# Minibinder interface with a bacterial DUF4180 domain-containing protein

The target is a DUF4180 domain-containing protein from bacteria.

Target sequence: MQVQVIGDHRVLVLPRTGPSLGASEANDLVGDAWGYDASVVAVPVERLDPAFFQLSSGVAGEITQKLVNYRLHLAVVGDVSEHVAASDALRAFVVESNRGRHVWFVADDDELTERLAG

Starting binder sequence: RREEVERLAERLRLRLLRKYGMPRSDARIPIFRDEGGWIALVFLSDDDDFLFATVDIRGDDVRIDAPQ

Predicted complex (target, then binder):
């Protein structure tokens, strides 16, 4: 894991390889963010439990709620176009999350930088 | 079945609004068909908080996943 500073944010960037991140790992994400004094947790799409993208599983809800409760932002970094194409519900989740200031879906590091530099 | 998921989602929205005091939030409840059933997404967001919940009805199974 590494920390990047973008605008006023310290971003904890998770590596693309490692254990699957599901609901049971949400507390670990909070602990890691606090240990690195980060305000944003950037998670590569590849690291997420596939159940994250099945909204009725509760995985996305639990991870996002945990981070937001601890005043952390979640950035999901990577290509979600296949997930969005397969599920109108997930598309709505992505669109609505990106309209706010708590959870973001970005395609790459440049888009993350653009969103945080404001 | 669509009407049922819509009714449950609206009741859930109202419960969450009361519990968390989010009168300024734009509540949106999009409803979709999903694998032989219906799913409603409940979004509540303001400057300080983000709440997300689902109501899923598939056959006789009703599943609600919501913040406590």
């Amino acid at each position: 894991m590494q920390v990047q500073v973008i605008g006023d944010h310290r971003v904890l960037v998770l590596p693309r390889t490692g254990p699957s991140l599901g609901a049971s790992e949400a507390n670990d994400l909070v602990g890691d963010a606090w240990g690195y004094d980060a305000s944003v947790v950037a998670v590569p799409v590849e690291r997420l439990d596939p159940a994250f993208f099945q909204l009725s599983s509760g995985v996305a809800g639990e991870i996002t709620q945990k981070l937001v409760n601890y005043r952390l932002h979640l950035a999901v970094v990577g290509d979600v176009s296949e997930h969005v194409a397969a599920s109108d519900a997930l598309r709505a989740f992505v669109v609505e999350s990106n309209r706010g200031r708590h959870v973001w879906f970005v395609a790459d590091d440049d888009e993350l930088t653009e969103r945080l530099a404001g | 079945r669509r009407e049922e998921v819509e009714r449950l989602a609206e009741r859930l929205r109202l419960r969450l609004l009361r519990k968390y005091g989010m009168p300024r939030s734009d509540a949106r409840i999009p409803i979709f068909r999903d694998e032989g059933g219906w799913i409603a997404l409940v979004f509540l967001s303001d400057d300080d908080d983000f709440l997300f919940a689902t109501v899923d009805i598939r056959g006789d199974d009703v599943r609600i996943d919501a913040p406590q």

Every structure and every effect on binding described here is a computational prediction, not a measurement.

## The target's H102 and S87 loops

Step 1 makes the mutation D49H in strand 3 of the binder, which is predicted to strengthen binding. The starting design cannot be placed reliably on the target, so there are no earlier contacts to compare. The new histidine only grazes target H102, and the gain may owe more to removing a negative charge than to that contact. This variant becomes the current lead.

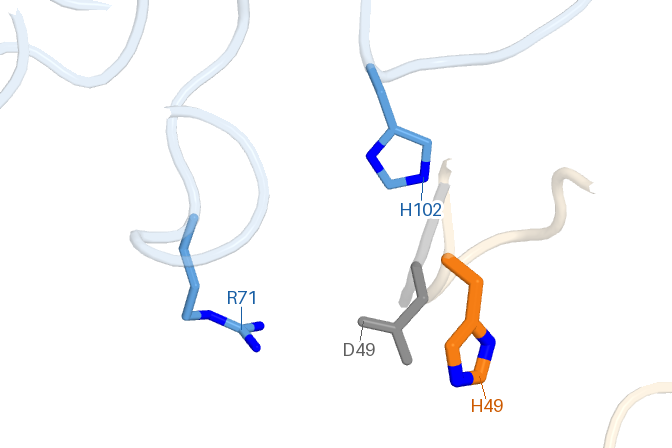
D49H near target R71 and H102, with the old side chain in gray, the new one in orange and target residues in blue. Only one of the repeated predictions is pictured each time, with dashes for its possible hydrogen bonds; the description keeps to bonds found in a majority of the models.

Step 2, D34E in strand 1, is computed to be favorable. The aspartate has no stable partner, whereas glutamate, one methylene longer, forms a hydrogen bond to target S87. The extra reach may help settle the whole binder: its D47 now rests against target R101, its R63 hydrogen-bonds to the backbone of target S56, and its D65 meets target G58. D34E is carried forward with D49H.

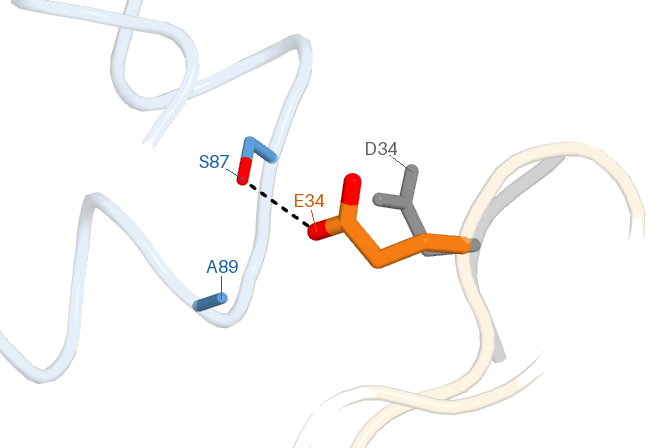
D34E shown with target S87 and A89.

In step 3, H49Q is predicted to weaken binding. In the current lead, the backbone of binder H49 hydrogen-bonds to target H102, but glutamine merely brushes target V68 and H102. Binder D47 also loses its contacts with target R101 and H102. A new salt bridge from binder R28 to target E96 does not compensate, and R28 comes close to the like-charged target R99. Histidine, which may help position the local backbone, stays.

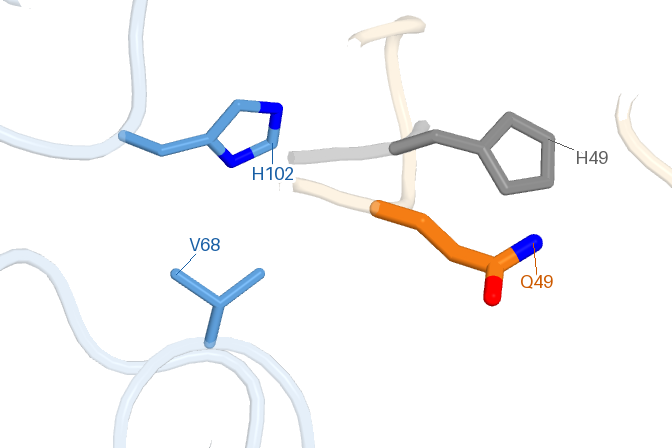
H49Q alongside target V68 and H102.

## The target's helical face and flanking residues

Step 4 introduces F32I in strand 1 and is predicted to be strongly deleterious. The phenylalanine lies across target D88, A89 and A92, where the small alanines leave room for a flat ring against the helix. Isoleucine keeps D88 and A89 but falls short of A92. Binder D47 also separates from target R101 and H102, which suggests that the shorter side chain changes how the binder sits. F32 is retained.

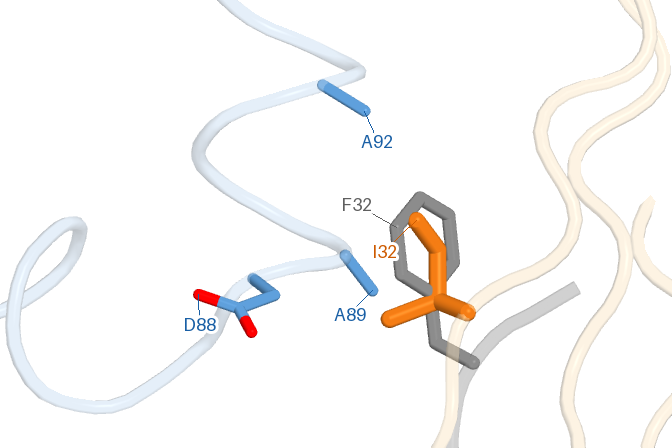
F32I with target helix residues D88, A89 and A92.

F50W, in strand 3, is computed to be unfavorable in step 5. Binder F50 occupies a largely hydrophobic pocket formed by target T64, V68, F93, S97, H102 and V103. Tryptophan gains a backbone hydrogen bond to target Q65 but loses F93 and S97, and the backbones of binder D46 and D47 no longer bond to target H102. The larger ring probably cannot settle into the same space, and the current lead keeps F50.

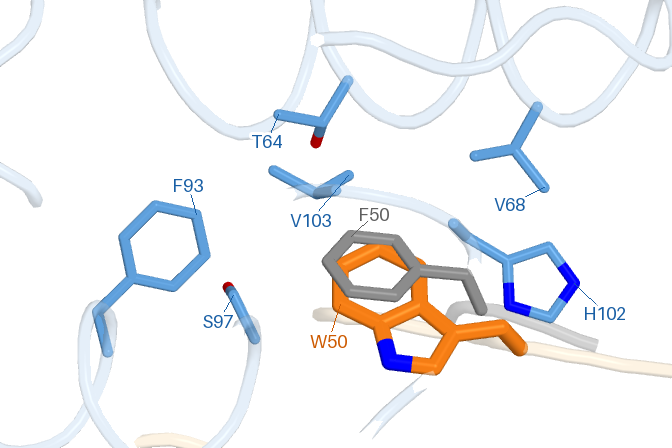
F50W among target T64, V68, F93, S97, H102 and V103.

Step 6 tests R58N, further along strand 3, and is predicted to be neutral. The arginine makes only glancing contact with target S56, and asparagine has no consistent partner. Binder D65 also drifts from target G58. These contacts seem to contribute little in this background, and the mutation is not adopted.

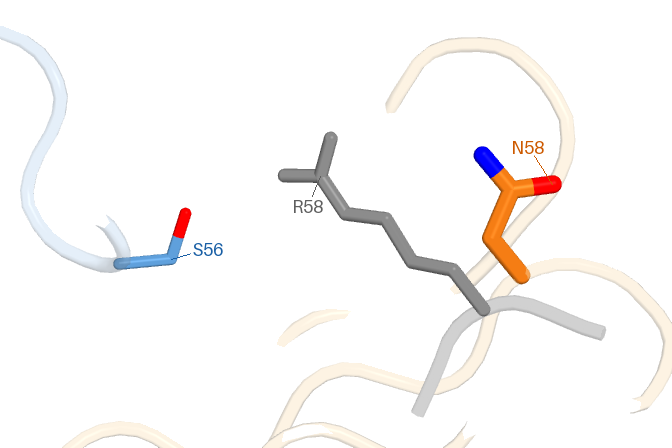
R58N shown with target S56.

For step 7, the mutation H49V is predicted to be deleterious. As with glutamine, the backbone hydrogen bond to target H102 gives way to a faint touch. New contacts from binder F43 to target S97 and from the binder F50 backbone to target Q65 do not offset this. Valine generally suits strands, but that appears insufficient here, so H49 remains.

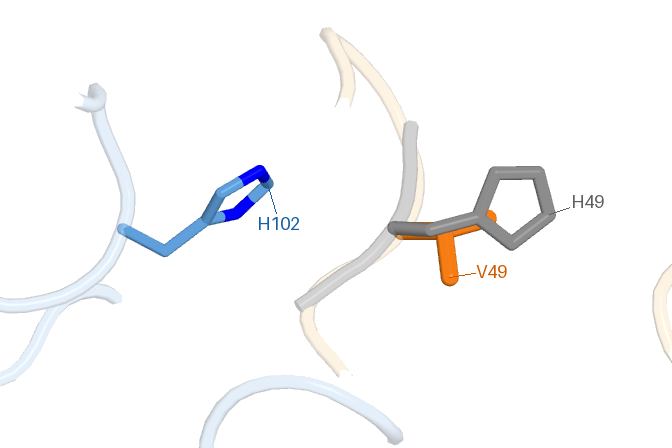
H49V next to target H102.

## Around target S56 and G58

Step 8 places D65N in strand 4 and is predicted to be beneficial. Like the aspartate, asparagine sits against target G58, but it adds a hydrogen bond to the backbone of target S56. A likely reason is that an amide can donate a hydrogen bond to a backbone carbonyl, which a charged carboxylate of nearly the same shape cannot. The current lead now carries D49H, D34E and D65N.

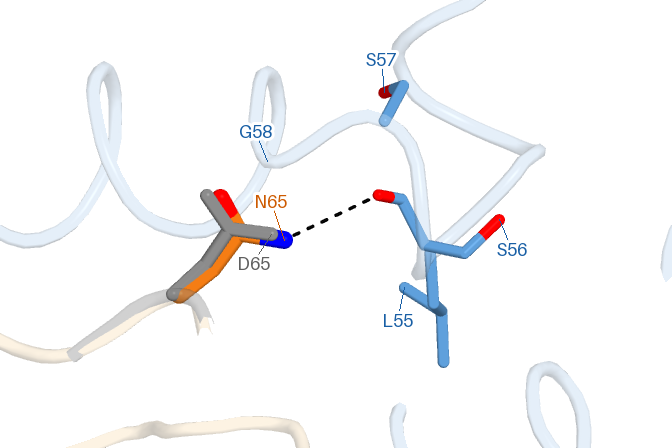
D65N with target L55, S56, S57 and G58.

In step 9, the loop mutation E35N leaves predicted binding essentially unchanged. Neither side chain engages the target steadily. The neighboring binder E34 adds packing against target S87 and hydrogen bonds to the backbone of target D88 and A89, but these bring no clear benefit. The current lead is unchanged.

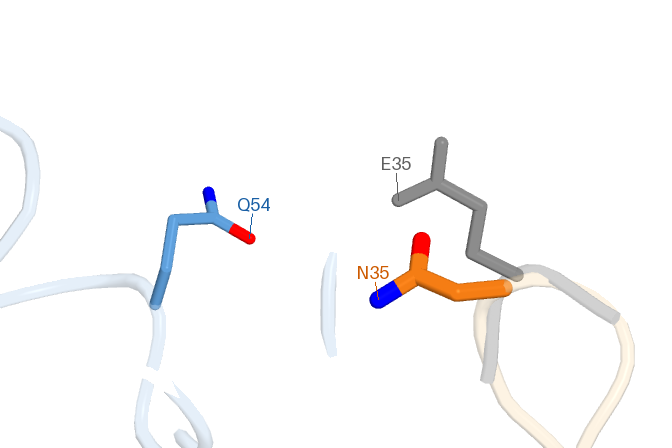
E35N shown with target Q54.

## Target A92, F93 and the H102 loop

Step 10, F32V, is predicted to weaken binding sharply. Like isoleucine, valine touches target D88 and A89 but misses A92. Binder I39 and R63 also lose their hold on target S56, and binder D47 loses its backbone bond to target H102. The two substitutions together suggest that hydrophobicity alone is not enough at position 32, and that the reach or flatness of the ring matters. F32 stays.

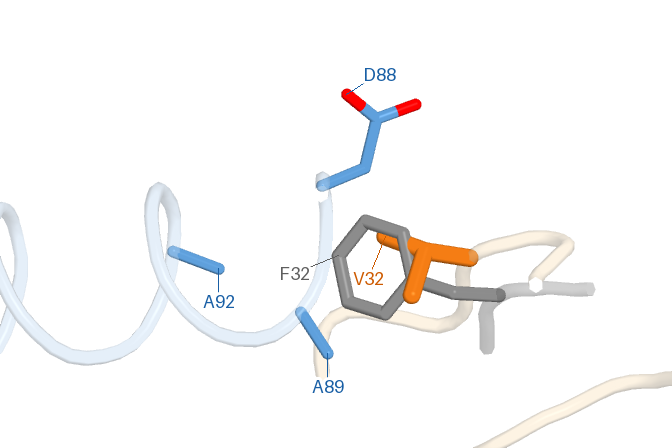
F32V beside target D88, A89 and A92.

The F50T mutation of step 11 is computed to be highly unfavorable. Small, polar threonine only skims target T64, V68 and H102, and no longer meets F93, S97 or V103, presumably leaving the pocket unfilled. Binder F43 loses target F93 as well. Binder H49 finds new partners in target E96, R99 and G100, but this rearrangement does not rescue the variant, which is set aside.

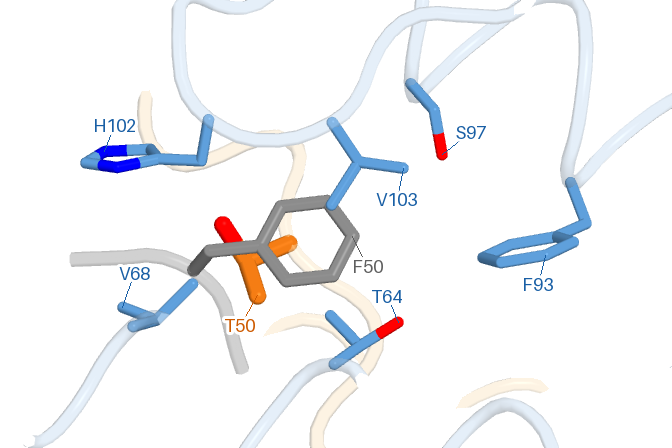
F50T with target T64, V68, F93, S97, H102 and V103.

Step 12 tries H49Y, and binding is predicted to weaken. Tyrosine preserves an aromatic ring, yet the backbone hydrogen bond to target H102 is again reduced to marginal contact, with no other contact changes. Since glutamine, valine and tyrosine all lose this bond, histidine's particular size and polarity may best support the backbone geometry. The current lead retains it.

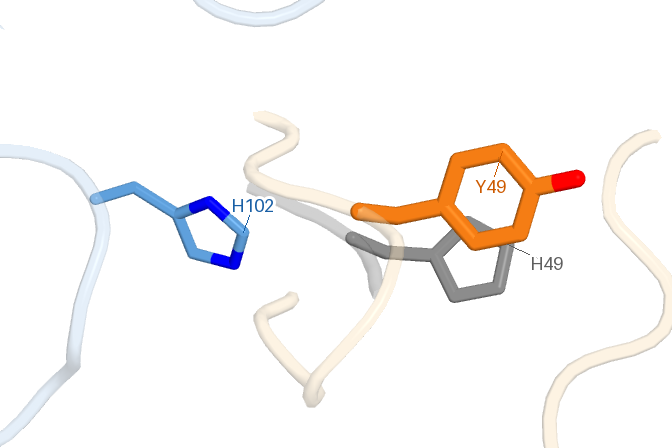
H49Y shown with target H102.

## Between target L55 and A89

R63S, made in strand 4 in step 13, is predicted to be deleterious. The long arginine hydrogen-bonds to the backbone of target S56, while serine hardly reaches that residue. Binder E34 gains a bond to the backbone of target A89, and binder T54 gains contact with target L55, but these apparently cannot replace the arginine's bond. R63 is kept.

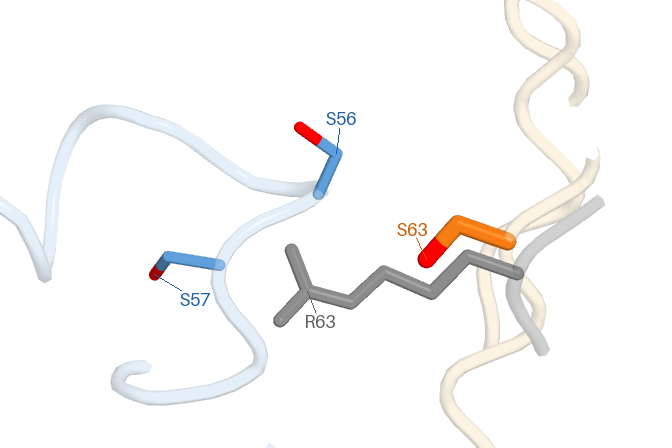
R63S near target S56 and S57.

Step 14 enlarges a strand 2 residue with L41F, a change computed to be unfavorable. Leucine nestles against target L55 and A89, whereas phenylalanine keeps L55 and exchanges A89 for A92 and F93. Binder F43 then loses target F93, and binder I39 shifts from target S56 to A89. Despite its new contacts, the ring seems to displace neighbors that already fit well, and L41 stays.

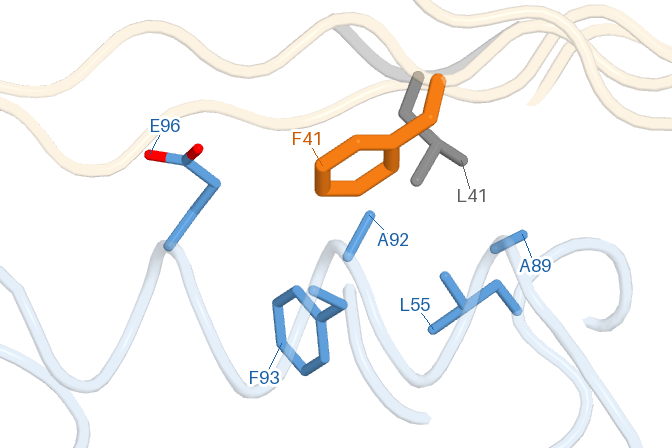
L41F among target L55, A89, A92, F93 and E96.

In step 15, E34F is predicted to weaken binding. Phenylalanine cannot make glutamate's hydrogen bond to target S87 and leans on target S56 instead. Binder D47 also parts from target R101. Taken with the original aspartate, this suggests that position 34 needs both length and a polar tip. Glutamate remains in the current lead.

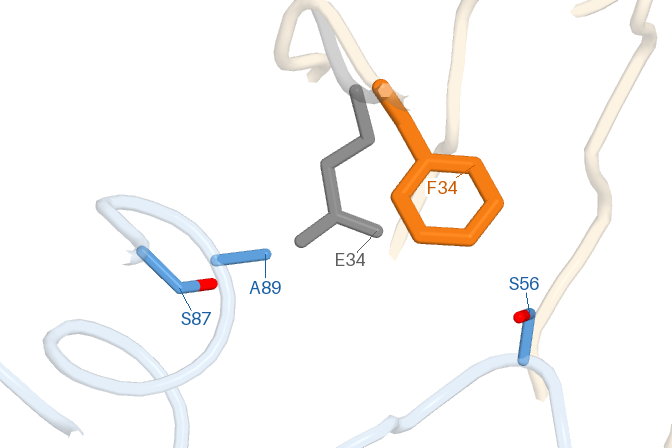
E34F with target S56, S87 and A89.

Step 16, T54I in strand 3, is predicted to be deleterious. Threonine lightly touches target L55, while isoleucine presses against both L55 and S56. In the process, binder I39 loses target S56, and binder L41 leaves target L55 and A89 for A92. As with L41F, added bulk appears to compete for surface that is already covered. The mutation is dropped.

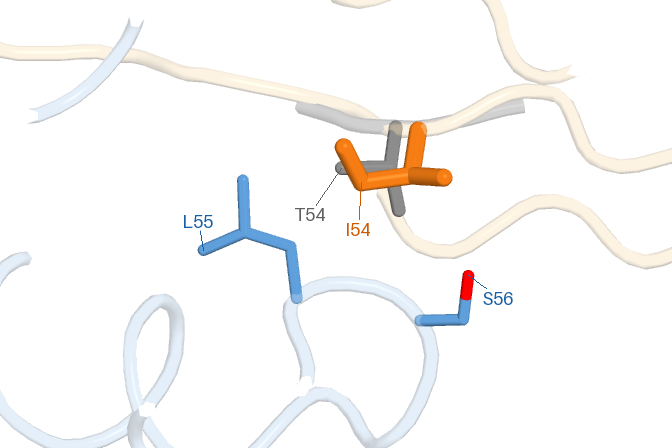
T54I beside target L55 and S56.

## The pocket around target F93

Step 17 makes F50M, which is predicted to weaken binding greatly. Methionine retains target V68 and H102 but gives up T64, F93, S97 and V103, and binder D47 loses its backbone bond to target H102. A flexible hydrophobic chain seems unable to span the pocket as the rigid ring does, so F50 is retained.

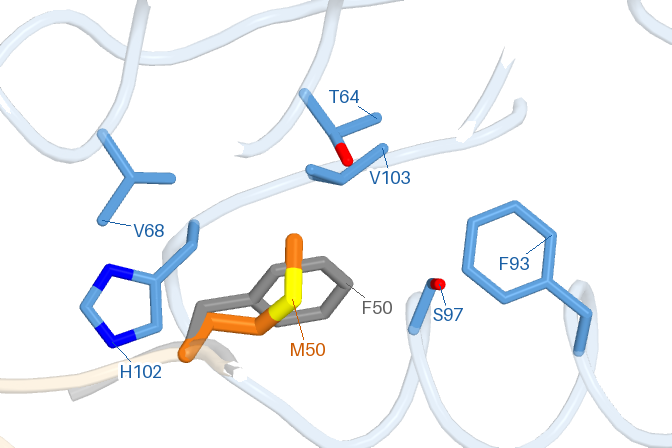
F50M shown with target T64, V68, F93, S97, H102 and V103.

In step 18, F43H in strand 2 is computed to be strongly unfavorable. Phenylalanine contacts target F93 and E96, but histidine keeps only E96. Binder L41 moves from target A89 to F93, and binder D47 loses contacts with target R101 and H102. The smaller, more polar ring is probably a poor partner for target F93, and the mutation is not kept.

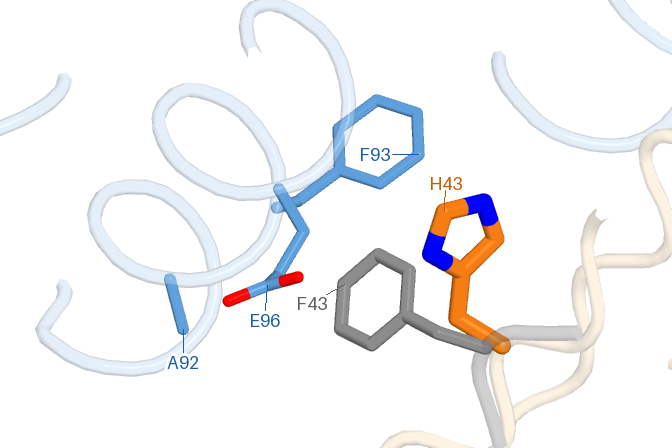
F43H near target A92, F93 and E96.

## The whole interface

The best design overall is the lead from step 8, which combines D34E, D49H and D65N. It is predicted to bind far better than the starting design, and its interface is modelled with confidence.

Final binder sequence: RREEVERLAERLRLRLLRKYGMPRSDARIPIFREEGGWIALVFLSDDDHFLFATVDIRGDDVRINAPQ

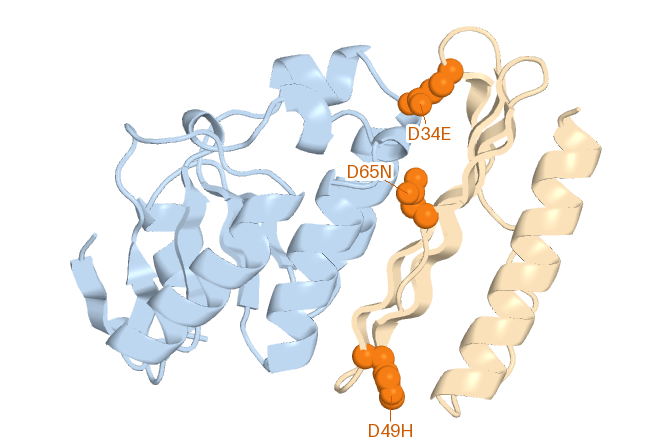
The final complex, with the target in pale blue, the binder in pale orange and the side chains changed by D34E, D49H and D65N as orange spheres.

The predictions favor a binder sheet that presents phenylalanines to the target's helices. Binder F50 fills the pocket around target V68, F93 and V103, binder F43 meets target F93 and E96, and binder F32 covers target D88, A89 and A92. Every large predicted loss comes from replacing one of these rings with something smaller. Binder I39, L41 and F52 extend the hydrophobic surface over target L55, although I39 and F52 are not varied.

Around this core, the predictions favor polar residues with suitable reach and hydrogen-bonding groups. These are glutamate at binder position 34 for target S87, and arginine at 63 and asparagine at 65 for the backbone of target S56. Histidine is preferred at binder position 49, whose backbone joins those of binder D46 and D47 in bonding to target H102, while D47 forms a salt bridge with target R101. Binder positions 35 and 58 tolerate asparagine where tested, though R58 hydrogen-bonds to target S56 in the final model.

The changes to avoid, according to the predictions, are shrinking any of the three tested phenylalanines, adding bulk at binder positions 41, 50 or 54, and giving up the hydrogen bonds to target S56, S87 or H102. Several disfavored variants gain new contacts, so each gain should be weighed against what the rest of the interface loses.